The target is a MarR family EPS-associated transcriptional regulator from Burkholderiales, possibly just one domain of it. The site spans helices, strands and a short loop, and the binder is a 124-residue nanobody. Every structure and outcome here is a prediction, and none comes from a binding experiment.

Target sequence: MATEDTDSARALEALRLLAARPEVSQRELSRALGLSLGKTHYVLHALLDRGLVKVRNFKRSDRKMAYAYVLTPAGLRQKLRLTRAFLSRKEAEYQVLRNTIAMLRNELDAPRQ

Starting nanobody: QVQLVESVGGLVQPGDSLRLSCAASGPFSRIFSMAWFRQVPGKEREFVSHIFIGDNTGYADSVEGRFTISRDSAKRTVYLQMNTLAPEDTAAYYCAAAVLLDRAVSEPETYDSWGQGTLVTVSS

Computed backbone of the complex, before any changes:
């Protein structure tokens, strides 16, 4: 449960970063996610294994074969799904916070008895 | 430690086919990519082919269209199907595996685990 929510947040952040920076190295991705290389490898491995991300090869100008990440159609759908879920949770949290602030303000502004 | 074991190579005639396999064993659970390299004595190891865990593949120009890399993820085994073999394909073939891909996949330094090599000889 807590591990699943953490994994979902990591998955969303990784999908967003890979969509924005397809040629990012694993070390750069680790820094951007604020994760160890080991946890970054776990996240990437899971996305690739689930078919949410694939790797595209290309030949560099120095003739070396390199790679870039591409979100699959399933990966794009998952990114949207996770974004909506995260937004819904944050809107709910915001509403609770708004109500709490209103209650505290009313307590402070209440007439003296 | 990850251990990589290649199948026995062989002596074949020009135009023949041969299939190599490479099995990974040990506590290694996060192989990101596996590859084949080959080496002729006196030369540096030459990239042949690679495969990612998502089954994306790449080939050196010299073998594209003739060689096919594939894997069985359940068995952690990678295969190299070599068709239309020619004398210039004679080499020691090495299987390699990488956990971290922070360099080009065609660079030997990208790979942190290596097999012992298997000899393929194509007679002329």
């Amino acid at each position: 449960m807590a591990t699943e929510d953490t994994d979902s947040a990591r998955a969303l952040e990784a999908l967003r970063l890979l969509a924005a920076r397809p040629e990012v190295s694993q070390r750069e991705l680790s820094r951007a996610l604020g994760l160890s290389l080991g946890k970054t490898h776990y996240v990437l491995h899971a996305l690739l294994d689930r078919g949410l991300v694939k790797v595209r090869n290309f030949k560099r100008s120095d003739r070396k074969m390199a790679y870039a990440y591409v979100l699959t159609p399933a990966g794009l759908r998952q990114k949207l799904r996770l974004t909506r879920a995260f937004l819904s949770r944050k809107e709910a949290e915001y509403q609770v916070l708004r109500n709490t602030i209103a209650m505290l303000r009313n307590e402070l502004d209440a007439p003296r008895q | 430690q990850v251990q990589l074991v290649e199948s026995v190579g062989g002596l074949v005639q020009p135009g023949d086919s041969l299939r190599l396999s490479c099995a990974a064993s040990g506590p290694f659970s996060r192989i990101f990519s596996m590859a084949w390299f080959r080496q002729v004595p006196g030369k540096e190891r030459e990239f042949v082919s690679h495969i990612f865990i998502g089954d994306n593949t790449g080939y050196a120009d010299s073998v594209e269209g003739r060689f096919t890399i594939s894997r069985d993820s359940a068995k952690r085994t990678v295969y190299l199907q070599m068709n239309t073999l020619a004398p210039e394909d004679t080499a020691a073939y090495y299987c390699a595996a990488a956990v971290l891909l922070d360099r080009a996949v065609s660079e030997p330094e990208t790979y942190d685990s290596w097999g012992q090599g298997t000899l393929v000889t194509v007679s002329s």

Numbering is sequential along each chain rather than by an antibody scheme. At the start, the binder's CDR1 lies against the target helix bearing H45, CDR2 meets the strand at target V55 and N57, and CDR3 reaches from target Q26 to Y67. All mutations are in the binder. Each variant is made from the running best, initially the starting design, and its mutations carry forward only if it improves on that design.

What happens with R30->Y in CDR1 and V99->S in CDR3?

Result: Predicted affinity decreases sharply. R30 only grazes target H41 and H45, and V99 is similarly marginal at target Q26 and H41. The variant cannot be placed reliably on the target, so its contacts are unknown. The light original contacts do not explain so large a loss.

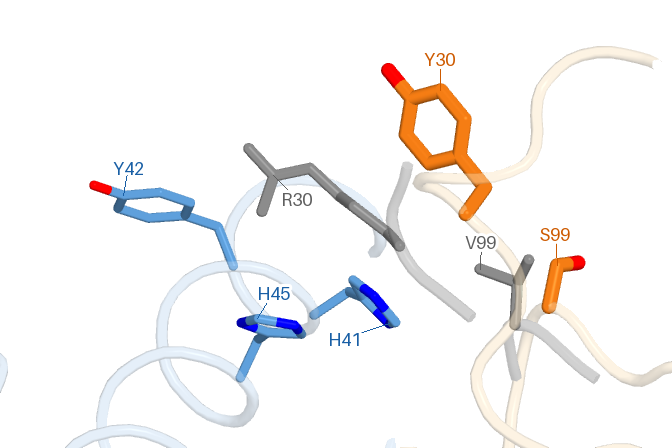
R30->Y and V99->S near target H41, Y42 and H45, with old side chains gray, new ones orange and target residues blue. The close-ups each come from a single predicted structure, whose polar contacts are dashed; the text goes by what most predictions agree on, which may be fewer bonds.

How do D102->F and A104->E, both in CDR3, affect the design?

Result: Predicted affinity is much lower. Originally D102 forms a salt bridge with target R27, and A104 rests against target K64. Phenylalanine cannot supply that salt bridge, and glutamate adds bulk and charge. With no dependable model of the complex, neither mutation can be singled out.

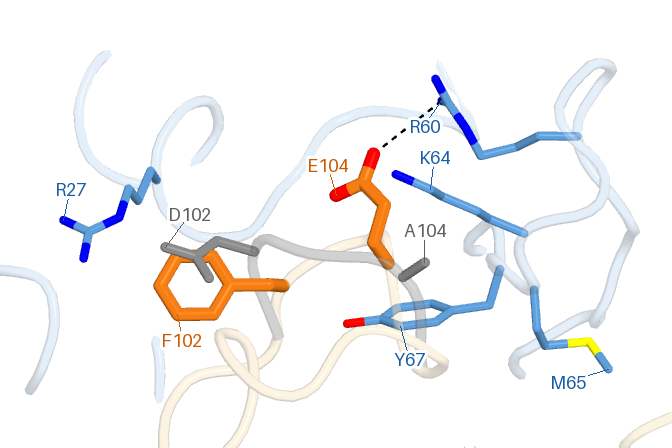
A104->E and D102->F with target R27, R60, K64, M65 and Y67.

What follows from I31->F in CDR1 and Y59->N in CDR2?

Result: Predicted affinity decreases. I31 just brushes target H45, as Y59 does target M65, and the variant's placement is uncertain. These residues may help shape their loops, but the contacts offer no clear explanation.

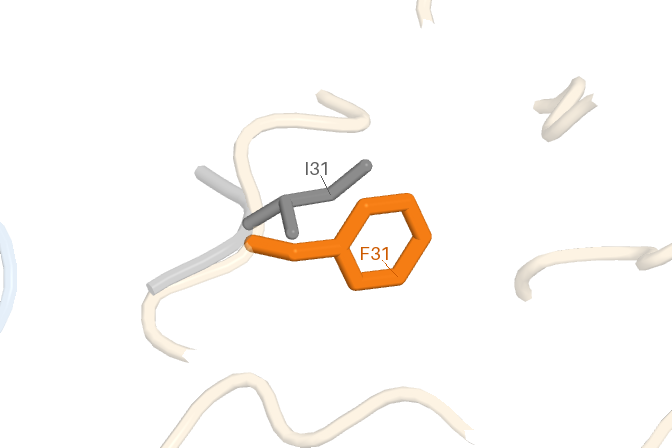
I31->F, with no target residue close enough to be drawn.

Suppose I53->S in CDR2 is paired with S106->Y in CDR3. What changes?

Result: There is a large decrease in predicted affinity, and no reliable binding pose. I53 normally lies against target H45 and L48, while S106 touches target M65 and hydrogen-bonds to its backbone. Serine offers less nonpolar surface than isoleucine, and tyrosine holds its hydroxyl much farther out than serine, so either could be responsible.

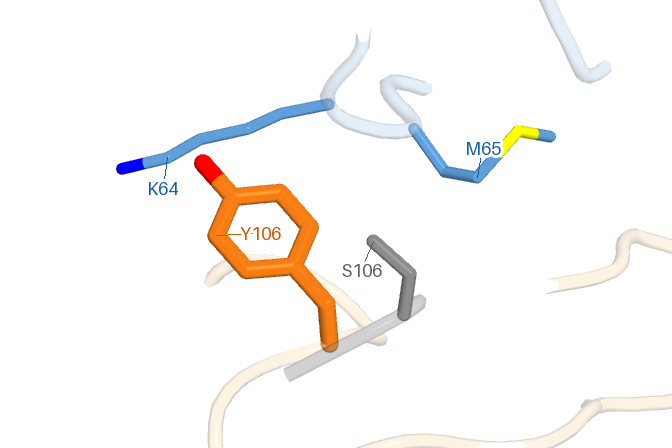
S106->Y beside target K64 and M65.

How does the binder respond to N56->W in CDR2 with S106->R in CDR3?

Result: Predicted affinity is far lower, and the model settles on no clear arrangement. N56 contacts target V55 and bonds to its backbone, much as S106 does at target M65. Such bonds need a polar group at just the right distance, which these larger side chains may be unable to provide.

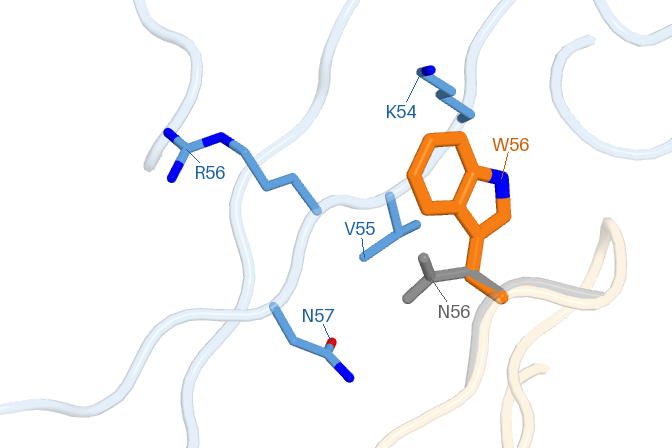
N56->W with target K54, V55, R56 and N57, the variant laid onto the earlier design's pose.

What is the effect of F52->L in CDR2 and E107->S in CDR3?

Result: Predicted affinity decreases steeply. The F52 ring sits against target V55 and Y67, and E107 makes a salt bridge with target K64. The variant gives up both the flat aromatic surface and the charge, and its position on the target is too uncertain to show which matters.

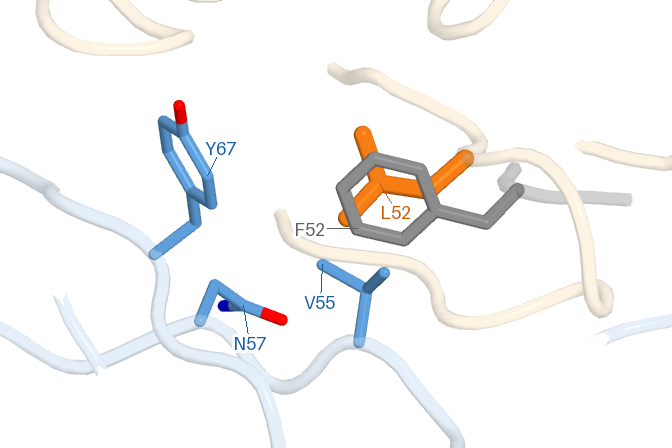
F52->L near target V55, N57 and Y67.

Where do F32->I in CDR1 and D102->G in CDR3 leave the design?

Result: Predicted affinity is essentially unchanged, so the starting design remains the running best. I32 keeps the packing with target L44 and L48 but loses target H45. G102 trades the salt bridge to target R27 for a hydrogen bond from its own backbone to target Y67. Elsewhere, binder I53 reaches target D49, binder R103 pairs with target E28, and binder V105 meets target Y67. Gains and losses may cancel, and the R27 salt bridge appears dispensable in this setting.

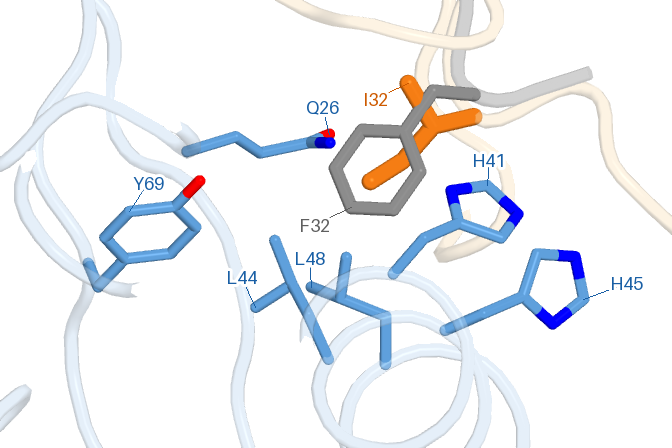
F32->I among target Q26, H41, L44, H45, L48 and Y69.

What comes of G54->D in CDR2 together with L100->Y in CDR3?

Result: Predicted affinity increases, making this the running best. G54 has no lasting target contact, whereas D54 lies against target V55 and hydrogen-bonds to its backbone. L100 rests on target Q26, while the longer Y100 reaches target L37 and H41. Binder F32 also gains target H41, and binder L101 forms a backbone-to-backbone bond with target Q26. A new polar anchor and broader packing are both plausible contributors.

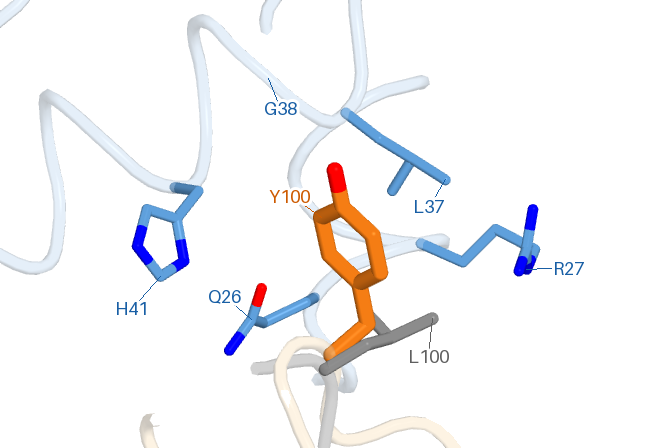
L100->Y with target Q26, R27, L37, G38 and H41.

With D54 in place, what do Y100->L and D102->F do in CDR3?

Result: Predicted affinity is much lower, with no trustworthy pose. In the running best, Y100 covers target L37 and H41, and D102 holds target R27 through packing, a salt bridge and a bond to its backbone. Removing the tyrosine ring and the acid together may leave this end of the loop poorly anchored.

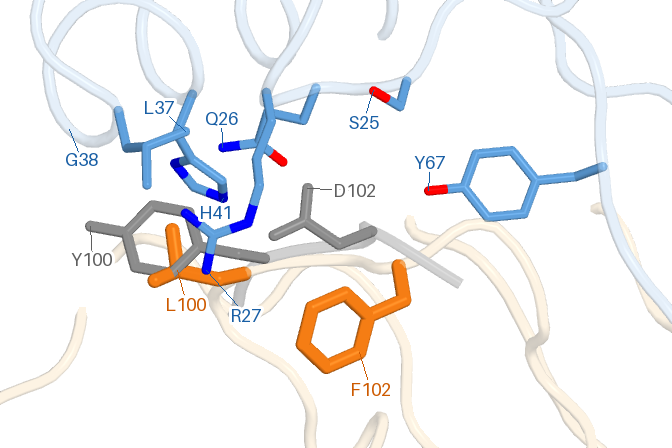
D102->F and Y100->L near target S25, Q26, R27, L37, G38, H41 and Y67.

And if Y100->L is combined with E107->S instead?

Result: Again predicted affinity decreases greatly, and the binder cannot be positioned with confidence. The side chains replaced are the ring against target L37 and H41 and the acid paired with target K64. Either loss could contribute in this background.

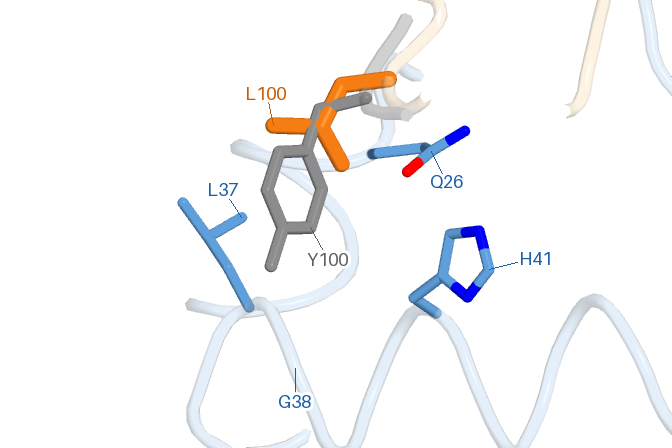
Y100->L beside target Q26, L37, G38 and H41.

How does the CDR3 pair A104->E and E107->S fare?

Result: Predicted affinity is higher, and both mutations join the running best. A104 touches only target K64, but E104 stretches along target R60, K64 and A66. S107 replaces the salt bridge to K64 with a hydrogen bond. Binder D102 loses its packing and salt bridge at target R27, and its backbone bonds to target Y67. Binder L101 exchanges its bond to Y67 for another to target Q26, and binder R103 settles against target S25.

Moving the acid to 104 may suit this basic patch, although no salt bridge is modelled for it. Each mutation has appeared earlier in losing variants with other partners, so the credit belongs to the pair.

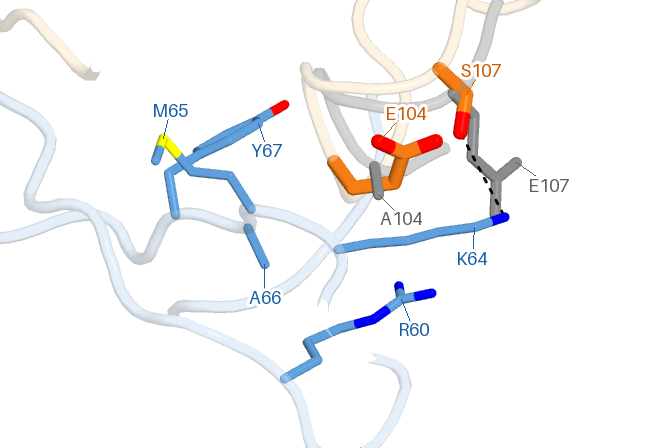
A104->E and E107->S with target R60, K64, M65, A66 and Y67.

What happens when R30->Q in CDR1, G58->L in CDR2 and L101->S in CDR3 come together?

Result: A large decrease in predicted affinity follows, without a credible pose. In the running best, R30 lies against target H41 and bonds to it through its own backbone, G58 skims target N57 and M65, and the L101 backbone bonds to target Q26. New side chains could disturb these backbone bonds by reshaping the loops, but the three effects cannot be separated.

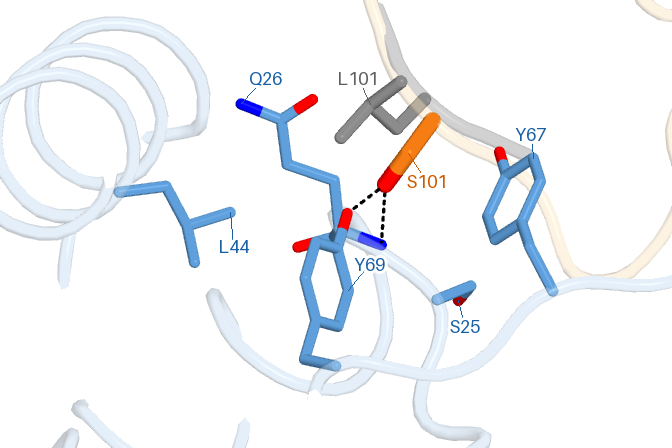
L101->S near target S25, Q26, L44, Y67 and Y69.

Now that E104 and S107 are present, what is the effect of Y100->L and D102->F?

Result: Predicted affinity is far lower, although this time the complex can be modelled. Y100 rests on target Q26 and L37, whereas L100 hardly reaches Q26. F102 keeps the bond to target Y67, which uses the binder's backbone and needs no acid. Binder E104 loses target A66. Looser CDR3 packing may account for some of the decrease.

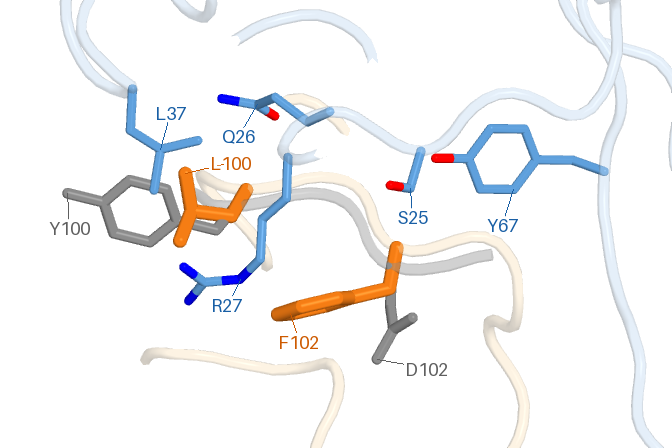
Y100->L and D102->F with target S25, Q26, R27, L37 and Y67.

What if T110->S, also in CDR3, accompanies Y100->L and D102->F?

Result: Predicted affinity is about level with the running best, which stays in place. L100 loses target L37 but sits against target Q26, F102 retains the backbone bond to target Y67, and the backbone of binder I31 gains a bond to target H45. T110->S is the only difference from the previous variant and offsets its loss. Neither threonine nor serine here contacts the target steadily, so the effect is presumably indirect.

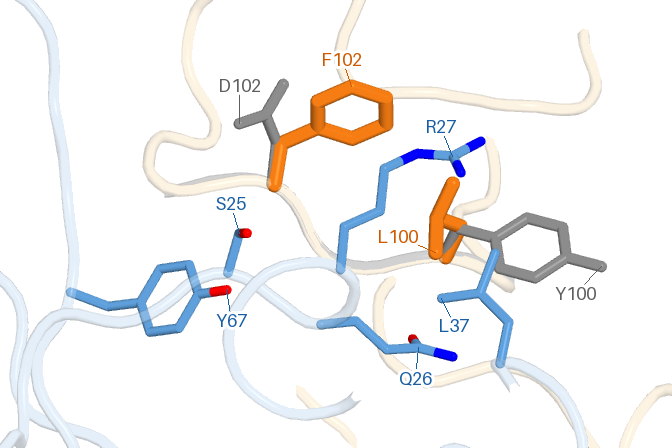
Y100->L and D102->F in the variant carrying T110->S, near target S25, Q26, R27, L37 and Y67.

What if the partner of Y100->L and D102->F is S33->N in CDR1?

Result: Predicted affinity increases, and all three mutations enter the running best. L100 again rests on target Q26 without reaching L37, and F102 keeps its backbone bond to target Y67. Since the pair alone loses heavily, S33->N makes the difference in this background. Yet neither S33 nor N33 has a persistent target contact. Asparagine might support the loops from within the binder, but the contacts do not explain the gain.

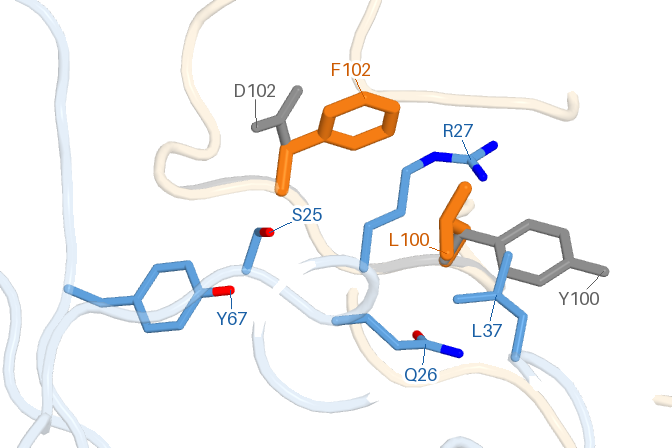
Y100->L and D102->F in the variant carrying S33->N, near target S25, Q26, R27, L37 and Y67.

How do F52->Y in CDR2 and V105->T in CDR3 compare with the running best?

Result: Predicted affinity decreases sharply, and the pose becomes uncertain. F52 lies against target V55 and Y67. V105 packs against target M65 and Y67 and bonds backbone to backbone with M65. Each mutation introduces a hydroxyl into largely nonpolar packing, where it may lack a partner.

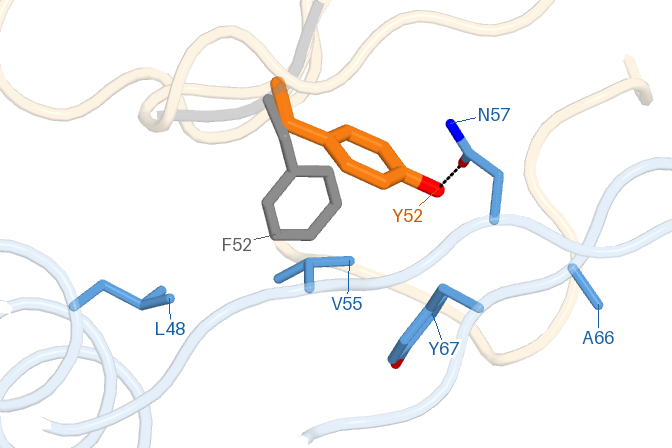
F52->Y among target L48, V55, N57, A66 and Y67.

What do L101->F and S107->A do in CDR3?

Result: They leave predicted affinity much lower, with no reliable placement. The L101 backbone bonds to target Q26, and S107 hydrogen-bonds to target K64. Alanine lacks the hydroxyl for that bond, while a rigid ring at 101 might displace the backbone.

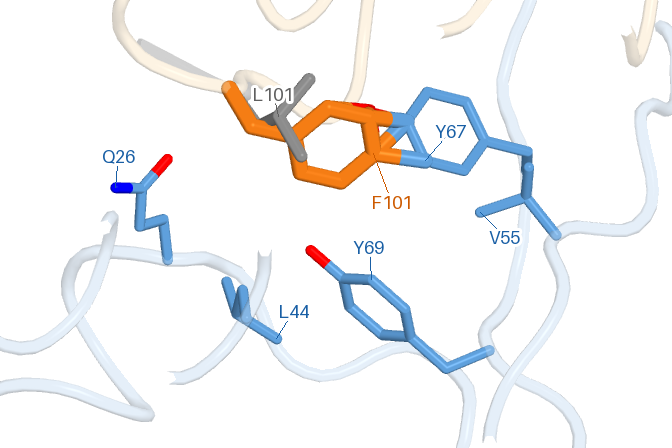
L101->F near target Q26, L44, V55, Y67 and Y69.

What follows from H50->S and D54->Q in CDR2?

Result: Predicted affinity is far lower. H50 hydrogen-bonds to target N57, but the shorter S50 bonds to target Y67 instead. D54 lies against target K54 and bonds to the target V55 backbone, whereas Q54 only brushes these residues and target L48. Binder S29 and R30 also lose their hold on target H45 and H41, respectively. Weaker anchoring on the strand may shift the binder enough to loosen CDR1.

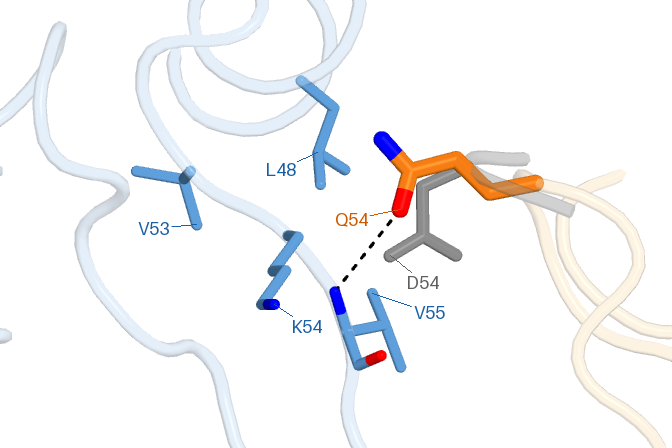
D54->Q with target L48, V53, K54 and V55.

How does the design respond to F52->W in CDR2 and L101->F in CDR3?

Result: Predicted affinity decreases by a wide margin, and no convincing pose emerges. Both side chains grow, one where F52 meets target V55 and Y67, the other where the L101 backbone meets target Q26. Crowding is possible, though smaller replacements at both positions also occur in losing variants, suggesting a need for a particular shape.

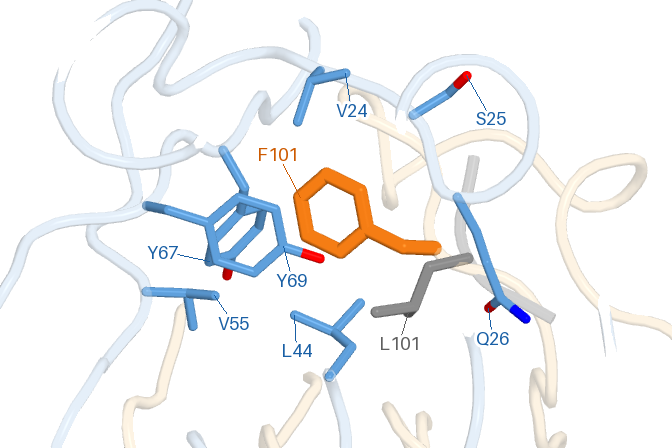
L101->F with target V24, S25, Q26, L44, V55, Y67 and Y69.

The best design overall carries S33->N, G54->D, D102->F, A104->E and E107->S, with position 100 back to leucine. Its predicted affinity is far higher than that of the start, and its interface is modelled with confidence.

Final nanobody: QVQLVESVGGLVQPGDSLRLSCAASGPFSRIFNMAWFRQVPGKEREFVSHIFIDDNTGYADSVEGRFTISRDSAKRTVYLQMNTLAPEDTAAYYCAAAVLLFREVSSPETYDSWGQGTLVTVSS

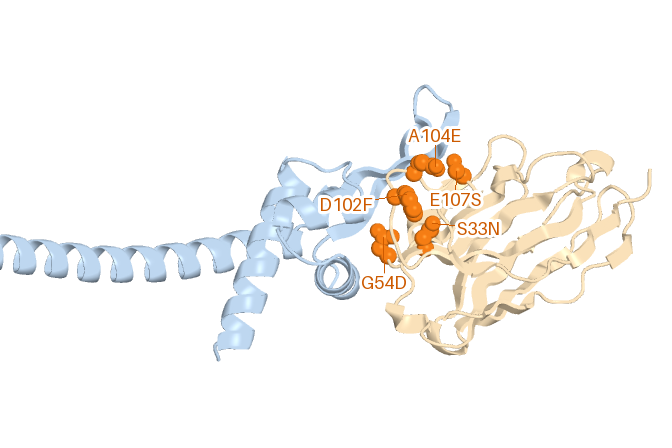
The whole final complex, with the target pale blue, the binder pale orange and side chains that differ from the start as orange spheres.

On this target, the predictions favor nonpolar packing bordered by well-placed hydrogen bonds. Binder F32 and I53 cover the helix around target H45 and L48, and binder F52 fits against target V55 and Y67. Along the strand at target K54 to N57, the favored binder residues are polar H50, D54 and N56, with framework D61 pairing with target K59.

In the binder's CDR3, the backbone does much of the bonding: L101 to target Q26, F102 to target Y67 and V105 to target M65. The favored side chains are nonpolar at 101 and 105, a small hydroxyl at 106, and glutamate at 104 paired with serine at 107 near target R60 and K64. Binder R103 supplies a positive charge for target E28. The best design needs no salt bridge to target R27, but its L100 and F102 come out ahead only alongside N33.

The predictions argue against reshaping binder F52 or L101, enlarging N56 or S106, and replacing H50 and D54 together. These cautions come from combined mutations, so none is established for a single position, and a substitution that loses in one background can be part of a gain in another.